Biochemist: The target is a glyoxalase/bleomycin resistance protein/dioxygenase from the Terrabacteria group: MTDSPAPGLHLQPMVHVQQMEPAVAFYEALGATVLHGSRDGDFVMLRIGDSQLGLLAHPPNPEQNEGTVELNFDTADDLAAVQTRLAAAGVTIVAPANDTGFGQQLQVATPDGLLVKINRLEPDRYR

The starting minibinder is: MSSEEVEELREVIRELLERIVKNGNDIDEEDARLFSKLLKYAVRHGFVSVFQEVLSEFKNSRLYWIFWNLYLAL

Predicted structure:
Amino acid sequence: MTDSPAPGLHLQPMVHVQQMEPAVAFYEALGATVLHGSRDGDFVMLRIGDSQLGLLAHPPNPEQNEGTVELNFDTADDLAAVQTRLAAAGVTIVAPANDTGFGQQLQVATPDGLLVKINRLEPDRYR
Amino acid sequence: MSSEEVEELREVIRELLERIVKNGNDIDEEDARLFSKLLKYAVRHGFVSVFQEVLSEFKNSRLYWIFWNLYLAL
């Protein structure tokens, strides 16, 4: 692990769409480019600015706590530390930082009740 | 790769994803390595679309996030 990766949370939302082709075209008009996936497939990853935006061509799954817009962040930061800082700032913790075998996830809520998922990448696990 | 071999790959991927979902979107380290090996194999041989087709059966954004992060690590 490097000693000082750039700290902070980076946007990586996922948006559930009804039809992939029109959705991709819309985001391309906003300046996005396709990083991965077929324009008529079930999953497309886009780049817009310095951020990534995932598109999923199926309904959100409430059993997985998915909304139509999943306001996701990714981070290299340790999520136990992030959770402590956010809790001290009064942020509602919906699901505490949890190691999922592929990395950590922390779920928090905005004051308006929007679920926010924060994921930690753990590339060393895949060597 | 023959169509029979593609179907075998599809089934191996499906069984792995079923274990992940059954275990609350969690897996042990051995299955995490298997996921990575299967993805590396699919990328090397041009079968990433097969992986995505099987992913689409699960309607689970967490599995796509795992896939994307493993893909980035290749």
């Amino acid at each position: 692990m490097t000693d000082s990766p750039a700290p902070g949370l980076h946007l990586q939302p996922m948006v559930h769409v009804q039809q992939m082709e029109p959705a991709v075209a819309f985001y391309e008009a906003l300046g996005a480019t396709v990083l991965h996936g077929s324009r008529d497939g079930d999953f497309v990853m886009l780049r817009i600015g310095d951020s990534q935006l995932g598109l999923l061509a199926h309904p959100p799954n409430p059993e997985q706590n998915e909304g139509t817009v999943e306001l996701n962040f990714d981070t290299a930061d340790d999520l136990a530390a992030v959770q402590t800082r956010l809790a001290a700032a009064g942020v509602t913790i919906v699901a505490p930082a949890n190691d999922t075998g592929f990395g950590q996830q922390l779920q928090v809520a905005t004051p308006d009740g929007l679920l926010v998922k924060i994921n930690r990448l753990e590339p060393d696990r895949y060597r | 790769m023959s169509s029979e071999e593609v179907e075998e790959l599809r089934e191996v991927i499906r069984e792995l994803l079923e274990r992940i979902v059954k275990n609350g979107n969690d897996i042990d380290e051995e299955d995490a390595r298997l996921f990575s090996k299967l993805l590396k194999y699919a990328v090397r041989h041009g079968f990433v679309s097969v992986f995505q087709e099987v992913l689409s059966e699960f309607k689970n954004s967490r599995l796509y996030w795992i896939f994307w992060n493993l893909y980035l690590a290749l």

All structures and binding outcomes here are computed, not measured.

The first step is Arg62Val, in the binder's fourth helix, where arginine hydrogen-bonds to the target's Asn119. What happens?

Structural biologist: It is predicted to impair binding, and no reliable pose emerges. Valine cannot supply that bond, which probably matters.

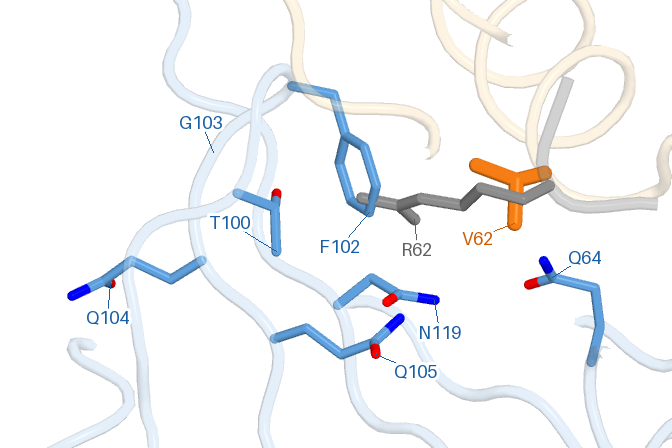
Arg62Val near target Asn119, with the old side chain gray, the new one orange and target residues blue. In every panel, a dashed line is a polar contact in that particular model; only those that persist from model to model count as bonds in the text.

Biochemist: On that helix, Leu70 lies against target Phe102 and Tyr126. What about Leu70Val?

Structural biologist: Predicted binding is essentially unchanged. Valine touches only Tyr126, apparently enough here. Leucine stays.

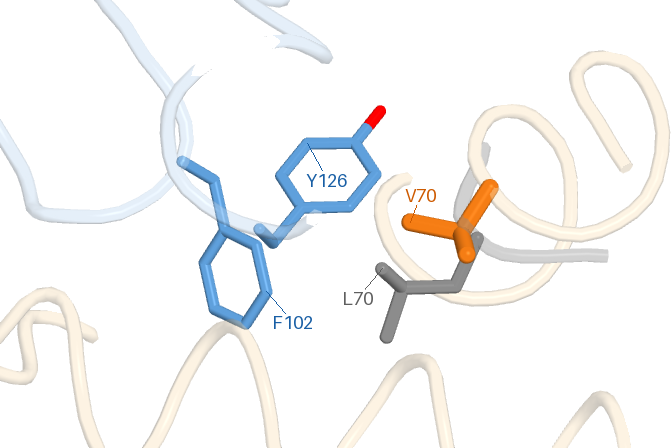
Leu70Val with target Phe102 and Tyr126.

Biochemist: And Leu70Arg, between the same rings?

Structural biologist: That is predicted to destabilize the complex. Arginine touches target Phe102 and bonds to the Glu122 backbone, but leaves Tyr126. A charge may suit this greasy patch poorly.

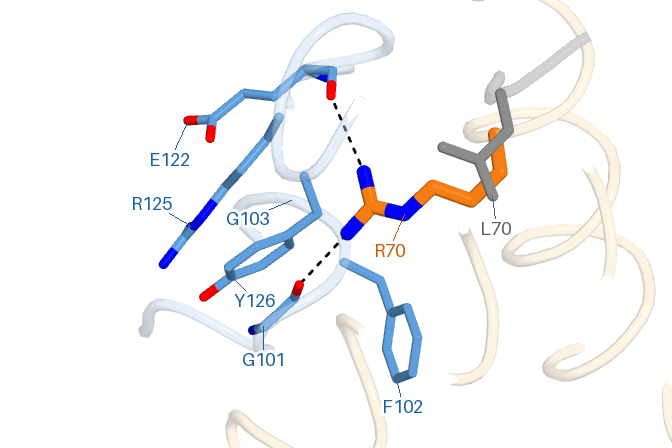
Leu70Arg with target Phe102, Glu122 and Tyr126.

Biochemist: Lys40, in the second helix, grazes target Arg127. What does Lys40Arg do?

Structural biologist: It leaves predicted binding much the same and is set aside. Arginine finds no lasting partner, suggesting a peripheral position.

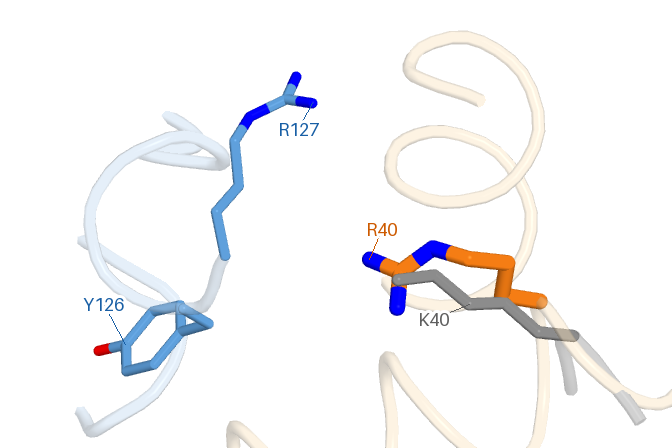
Lys40Arg with target Tyr126 and Arg127.

Biochemist: Next come Ser56Asn and Tyr71Asn together. The third helix's serine touches target Asp42, and the fourth's tyrosine rests on target His36.

Structural biologist: The pair is predicted to impair binding severely, leaving no trustworthy pose. Lost ring packing could contribute, but neither substitution can be blamed individually.

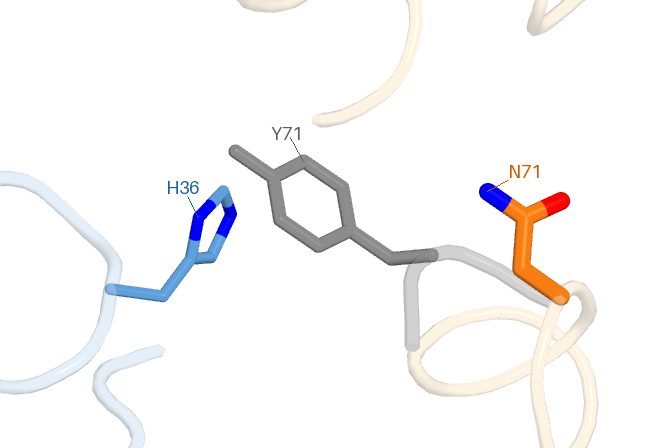
Tyr71Asn overlaid on the earlier pose, with target His36.

Biochemist: Asp26, in the binder's first loop, touches target Thr100 and bonds to the Gly101 backbone. How does Asp26Asn fare?

Structural biologist: The complex is predicted to be about as stable, so aspartate remains. Asparagine only skims the target's loop, but a backbone bond between binder Ile27 and target Thr100 may compensate.

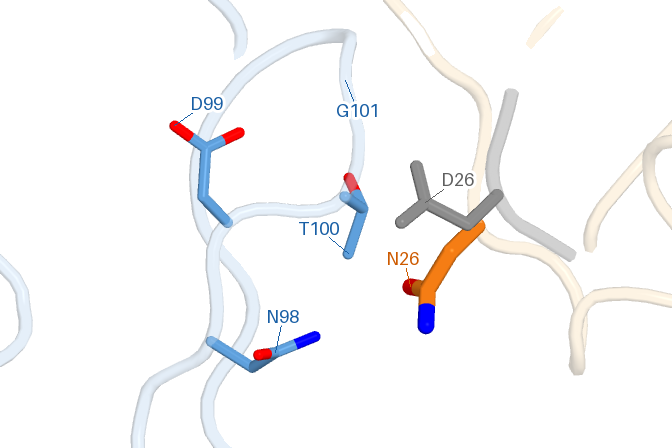
Asp26Asn with target Asn98, Asp99, Thr100 and Gly101.

Biochemist: What about Asn69Glu, where the fourth helix meets target Leu121?

Structural biologist: The prediction is a strongly destabilized complex, with no dependable pose. Placing a charge against leucine is probably costly.

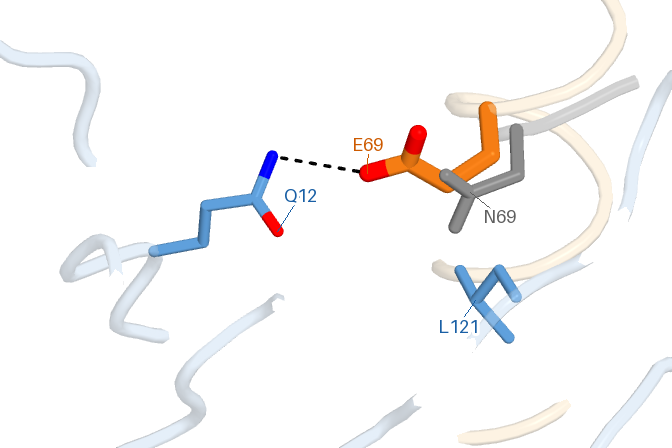
Asn69Glu with target Gln12 and Leu121.

Biochemist: The binder's Gln52, in the third helix, hydrogen-bonds to target His36. And Gln52Glu?

Structural biologist: This is predicted to improve binding and joins the working design. Glutamate keeps the bond and also packs against the histidine, while binder Lys59 gains a salt bridge to target Asp42. A carboxylate may be the better partner for the histidine ring.

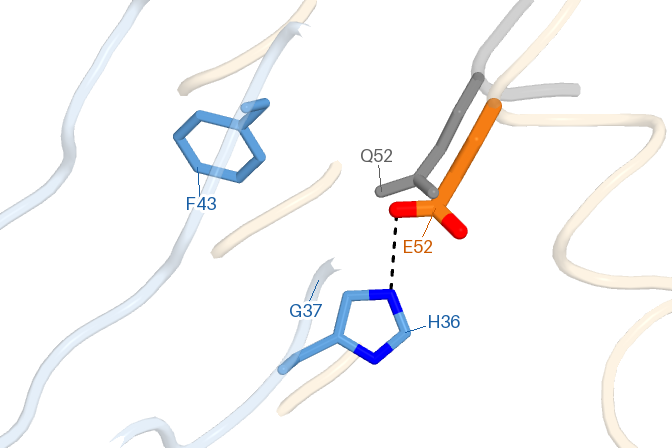
Gln52Glu with target His36 and Phe43.

Biochemist: Now take Lys59Gly with Trp65Tyr. The loop lysine contacts target Asp42 and His58. The fourth helix's tryptophan bonds to target Gln12 and covers Met14, Asn119 and Leu121.

Structural biologist: Together they are predicted to impair binding. Tyrosine keeps similar contacts and adds a bond to Asn119, while glycine gives up the salt bridge. That loss or a looser loop might be responsible, though the effects cannot be separated.

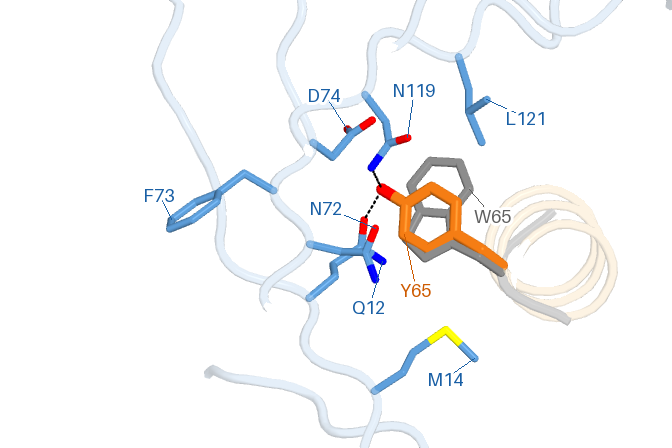
Trp65Tyr with target Gln12, Met14, Asn119 and Leu121.

Biochemist: Early in the fourth helix, Ser61 hydrogen-bonds to target Glu66 and Glu70. What follows from Ser61Gln?

Structural biologist: Destabilization of the complex is predicted. Glutamine reaches target Met14 and Leu56 and bonds to His16, but no longer bonds to either glutamate. A short hydroxyl seems to fit those acids better.

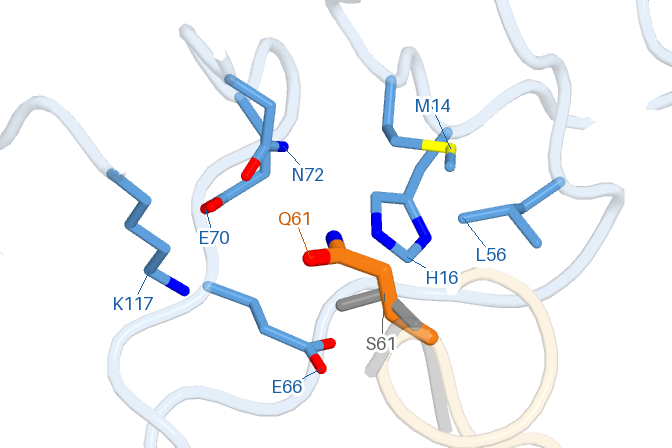
Ser61Gln with target His16, Glu66 and Glu70.

Biochemist: And Leu70Tyr, replacing the leucine against target Phe102 and Tyr126?

Structural biologist: Here it is predicted to impair binding sharply, and the pose becomes uncertain. The larger ring may be hard to accommodate in this design.

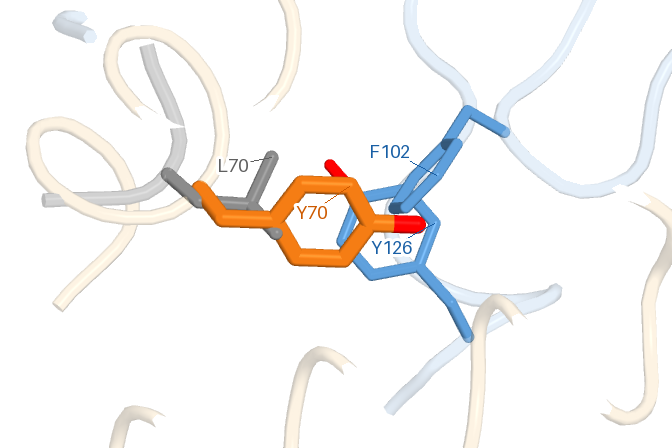
Leu70Tyr overlaid on the earlier pose, with target Phe102 and Tyr126.

Biochemist: Phe67, also in the fourth helix, sits against target His36 and Phe43. What about Phe67Val?

Structural biologist: It is predicted to destabilize the complex greatly. Valine makes no persistent contact, presumably being too short to reach those rings, and binder Lys59 loses its salt bridge.

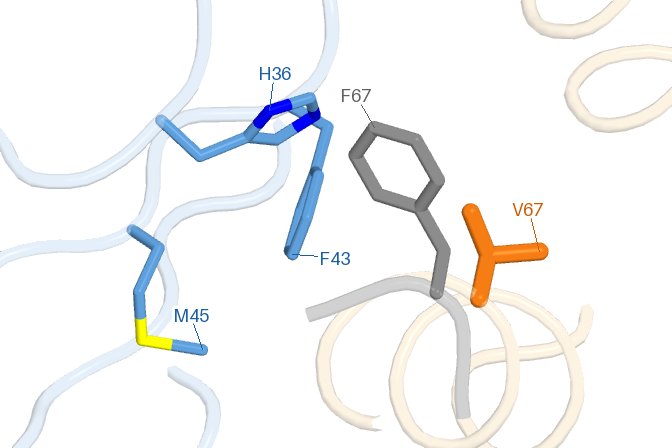
Phe67Val with target His36, Phe43 and Met45.

Biochemist: In the first loop, Ile27 touches target Phe102 and forms a backbone bond with Gly101. Does Ile27Phe matter?

Structural biologist: Predicted binding hardly moves, so isoleucine stays. Both contacts persist, and the extra bulk seems to add nothing.

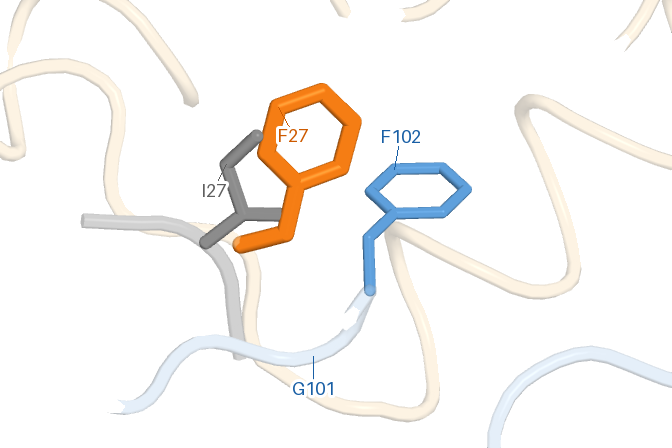
Ile27Phe with target Gly101 and Phe102.

Biochemist: Phe35, in the second helix, also meets target Phe102. And Phe35Arg?

Structural biologist: Binding is predicted to be badly impaired, with no credible pose. Arginine probably disrupts the nonpolar cluster around the target's ring.

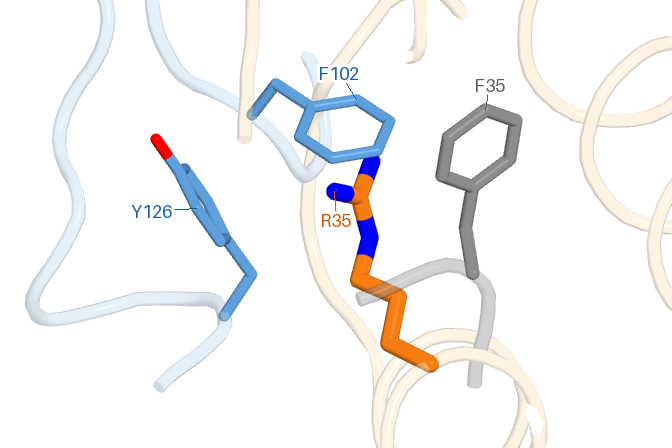
Phe35Arg overlaid on the earlier pose, with target Phe102 and Tyr126.

Biochemist: What about Ile27Ala, at the loop position touching target Gly101 and Phe102?

Structural biologist: Alanine is predicted to stabilize the complex and is carried forward. It keeps the same backbone bond and packing, so the contacts don't explain the gain.

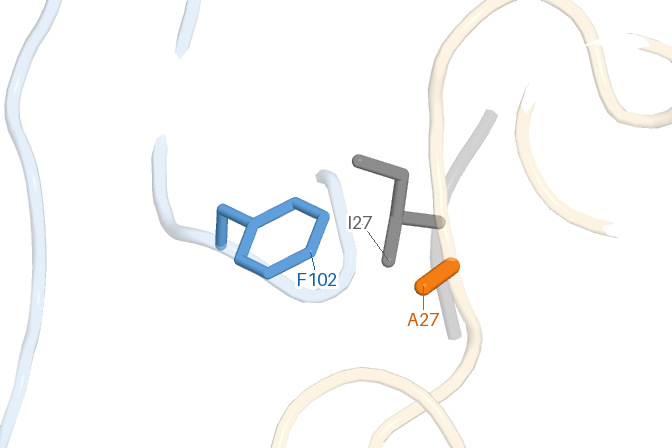
Ile27Ala with target Phe102.

Biochemist: With Ala27 in place, the binder's Leu70 touches target Phe102, Leu121 and Tyr126. How does Leu70Tyr fare now?

Structural biologist: It is predicted to impair binding. Tyrosine packs against target Phe102 and Pro123 and bonds to the Phe102 backbone, but leaves Leu121 and Tyr126. Binder Ala27 also loses touch with Phe102, suggesting the ring disturbs nearby packing.

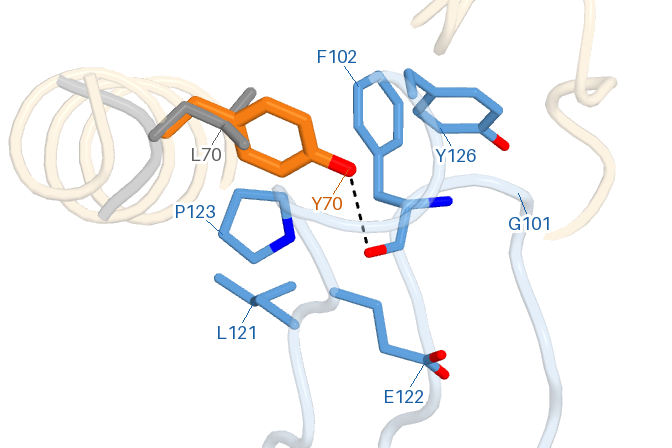
Leu70Tyr with target Phe102, Leu121, Pro123 and Tyr126.

Biochemist: And Leu70Tyr together with Leu72Gln? Leu70 has those same partners, while Leu72, late in the fourth helix, only brushes the target's Gln52.

Structural biologist: This combination is predicted to improve binding, and both enter the working design. Tyrosine again meets target Phe102 and Pro123, and the new glutamine hydrogen-bonds to target Gln52. Since tyrosine alone is unfavorable, Leu72Gln makes the difference in this background, perhaps by anchoring the helix end. Its effect without tyrosine is unknown.

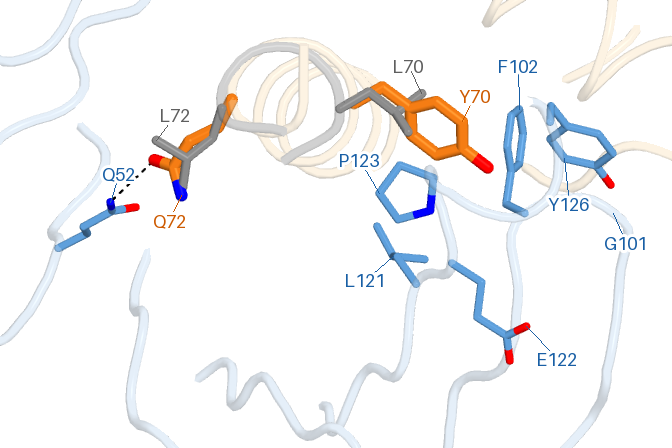
Leu70Tyr and Leu72Gln with target Gln52, Phe102 and Pro123.

Biochemist: Ser36, in the second helix, lightly contacts target Tyr126. What does Ser36Val do?

Structural biologist: No real change in binding is predicted. Valine packs against that tyrosine, apparently to little benefit, and serine is retained.

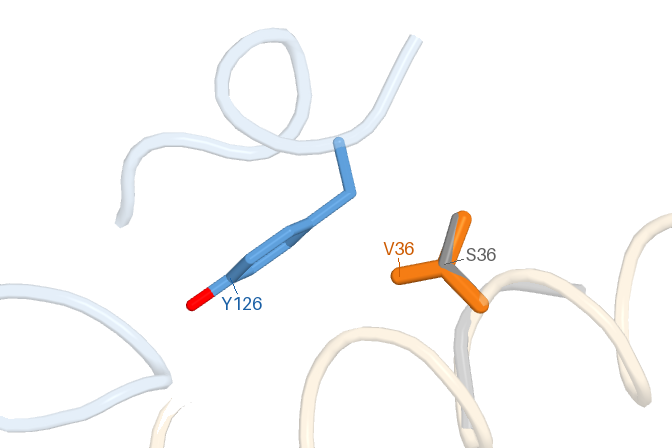
Ser36Val with target Tyr126.

Biochemist: Which design comes out best overall?

Structural biologist: The one carrying Ile27Ala, Gln52Glu, Leu70Tyr and Leu72Gln, which has a confidently modelled interface and is predicted to bind far better than the start: MSSEEVEELREVIRELLERIVKNGNDADEEDARLFSKLLKYAVRHGFVSVFEEVLSEFKNSRLYWIFWNYYQAL

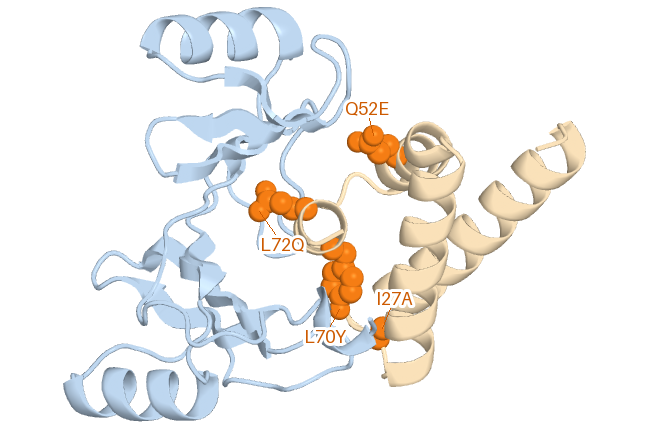
The final complex, with the target pale blue, the binder pale orange and side chains differing from the start as orange spheres.

Biochemist: So what does this target want from a binder?

Structural biologist: The predictions favor nonpolar packing around target Phe102, supplied by binder Ile20, Phe35 and Ile66, with a small alanine at 27. The binder's fourth helix carries much of the rest, laying Tyr64, Trp65, Phe67, Trp68 and Tyr71 over a surface that includes target Met14, His36, Phe43 and Leu121. Of those rings, only Phe67 is probed alone.

They also favor well-matched polar partners: binder Glu52 for target His36, Ser61 for target Glu66 and Glu70, Arg62 for target Asn119, Gln72 for target Gln52, and possibly Lys59 for target Asp42. Binder position 70 takes leucine or valine, with tyrosine favored only alongside Gln72.

They disfavor arginine at binder positions 35 and 70, glutamate at 69, glutamine at 61, and valine at 62 or 67.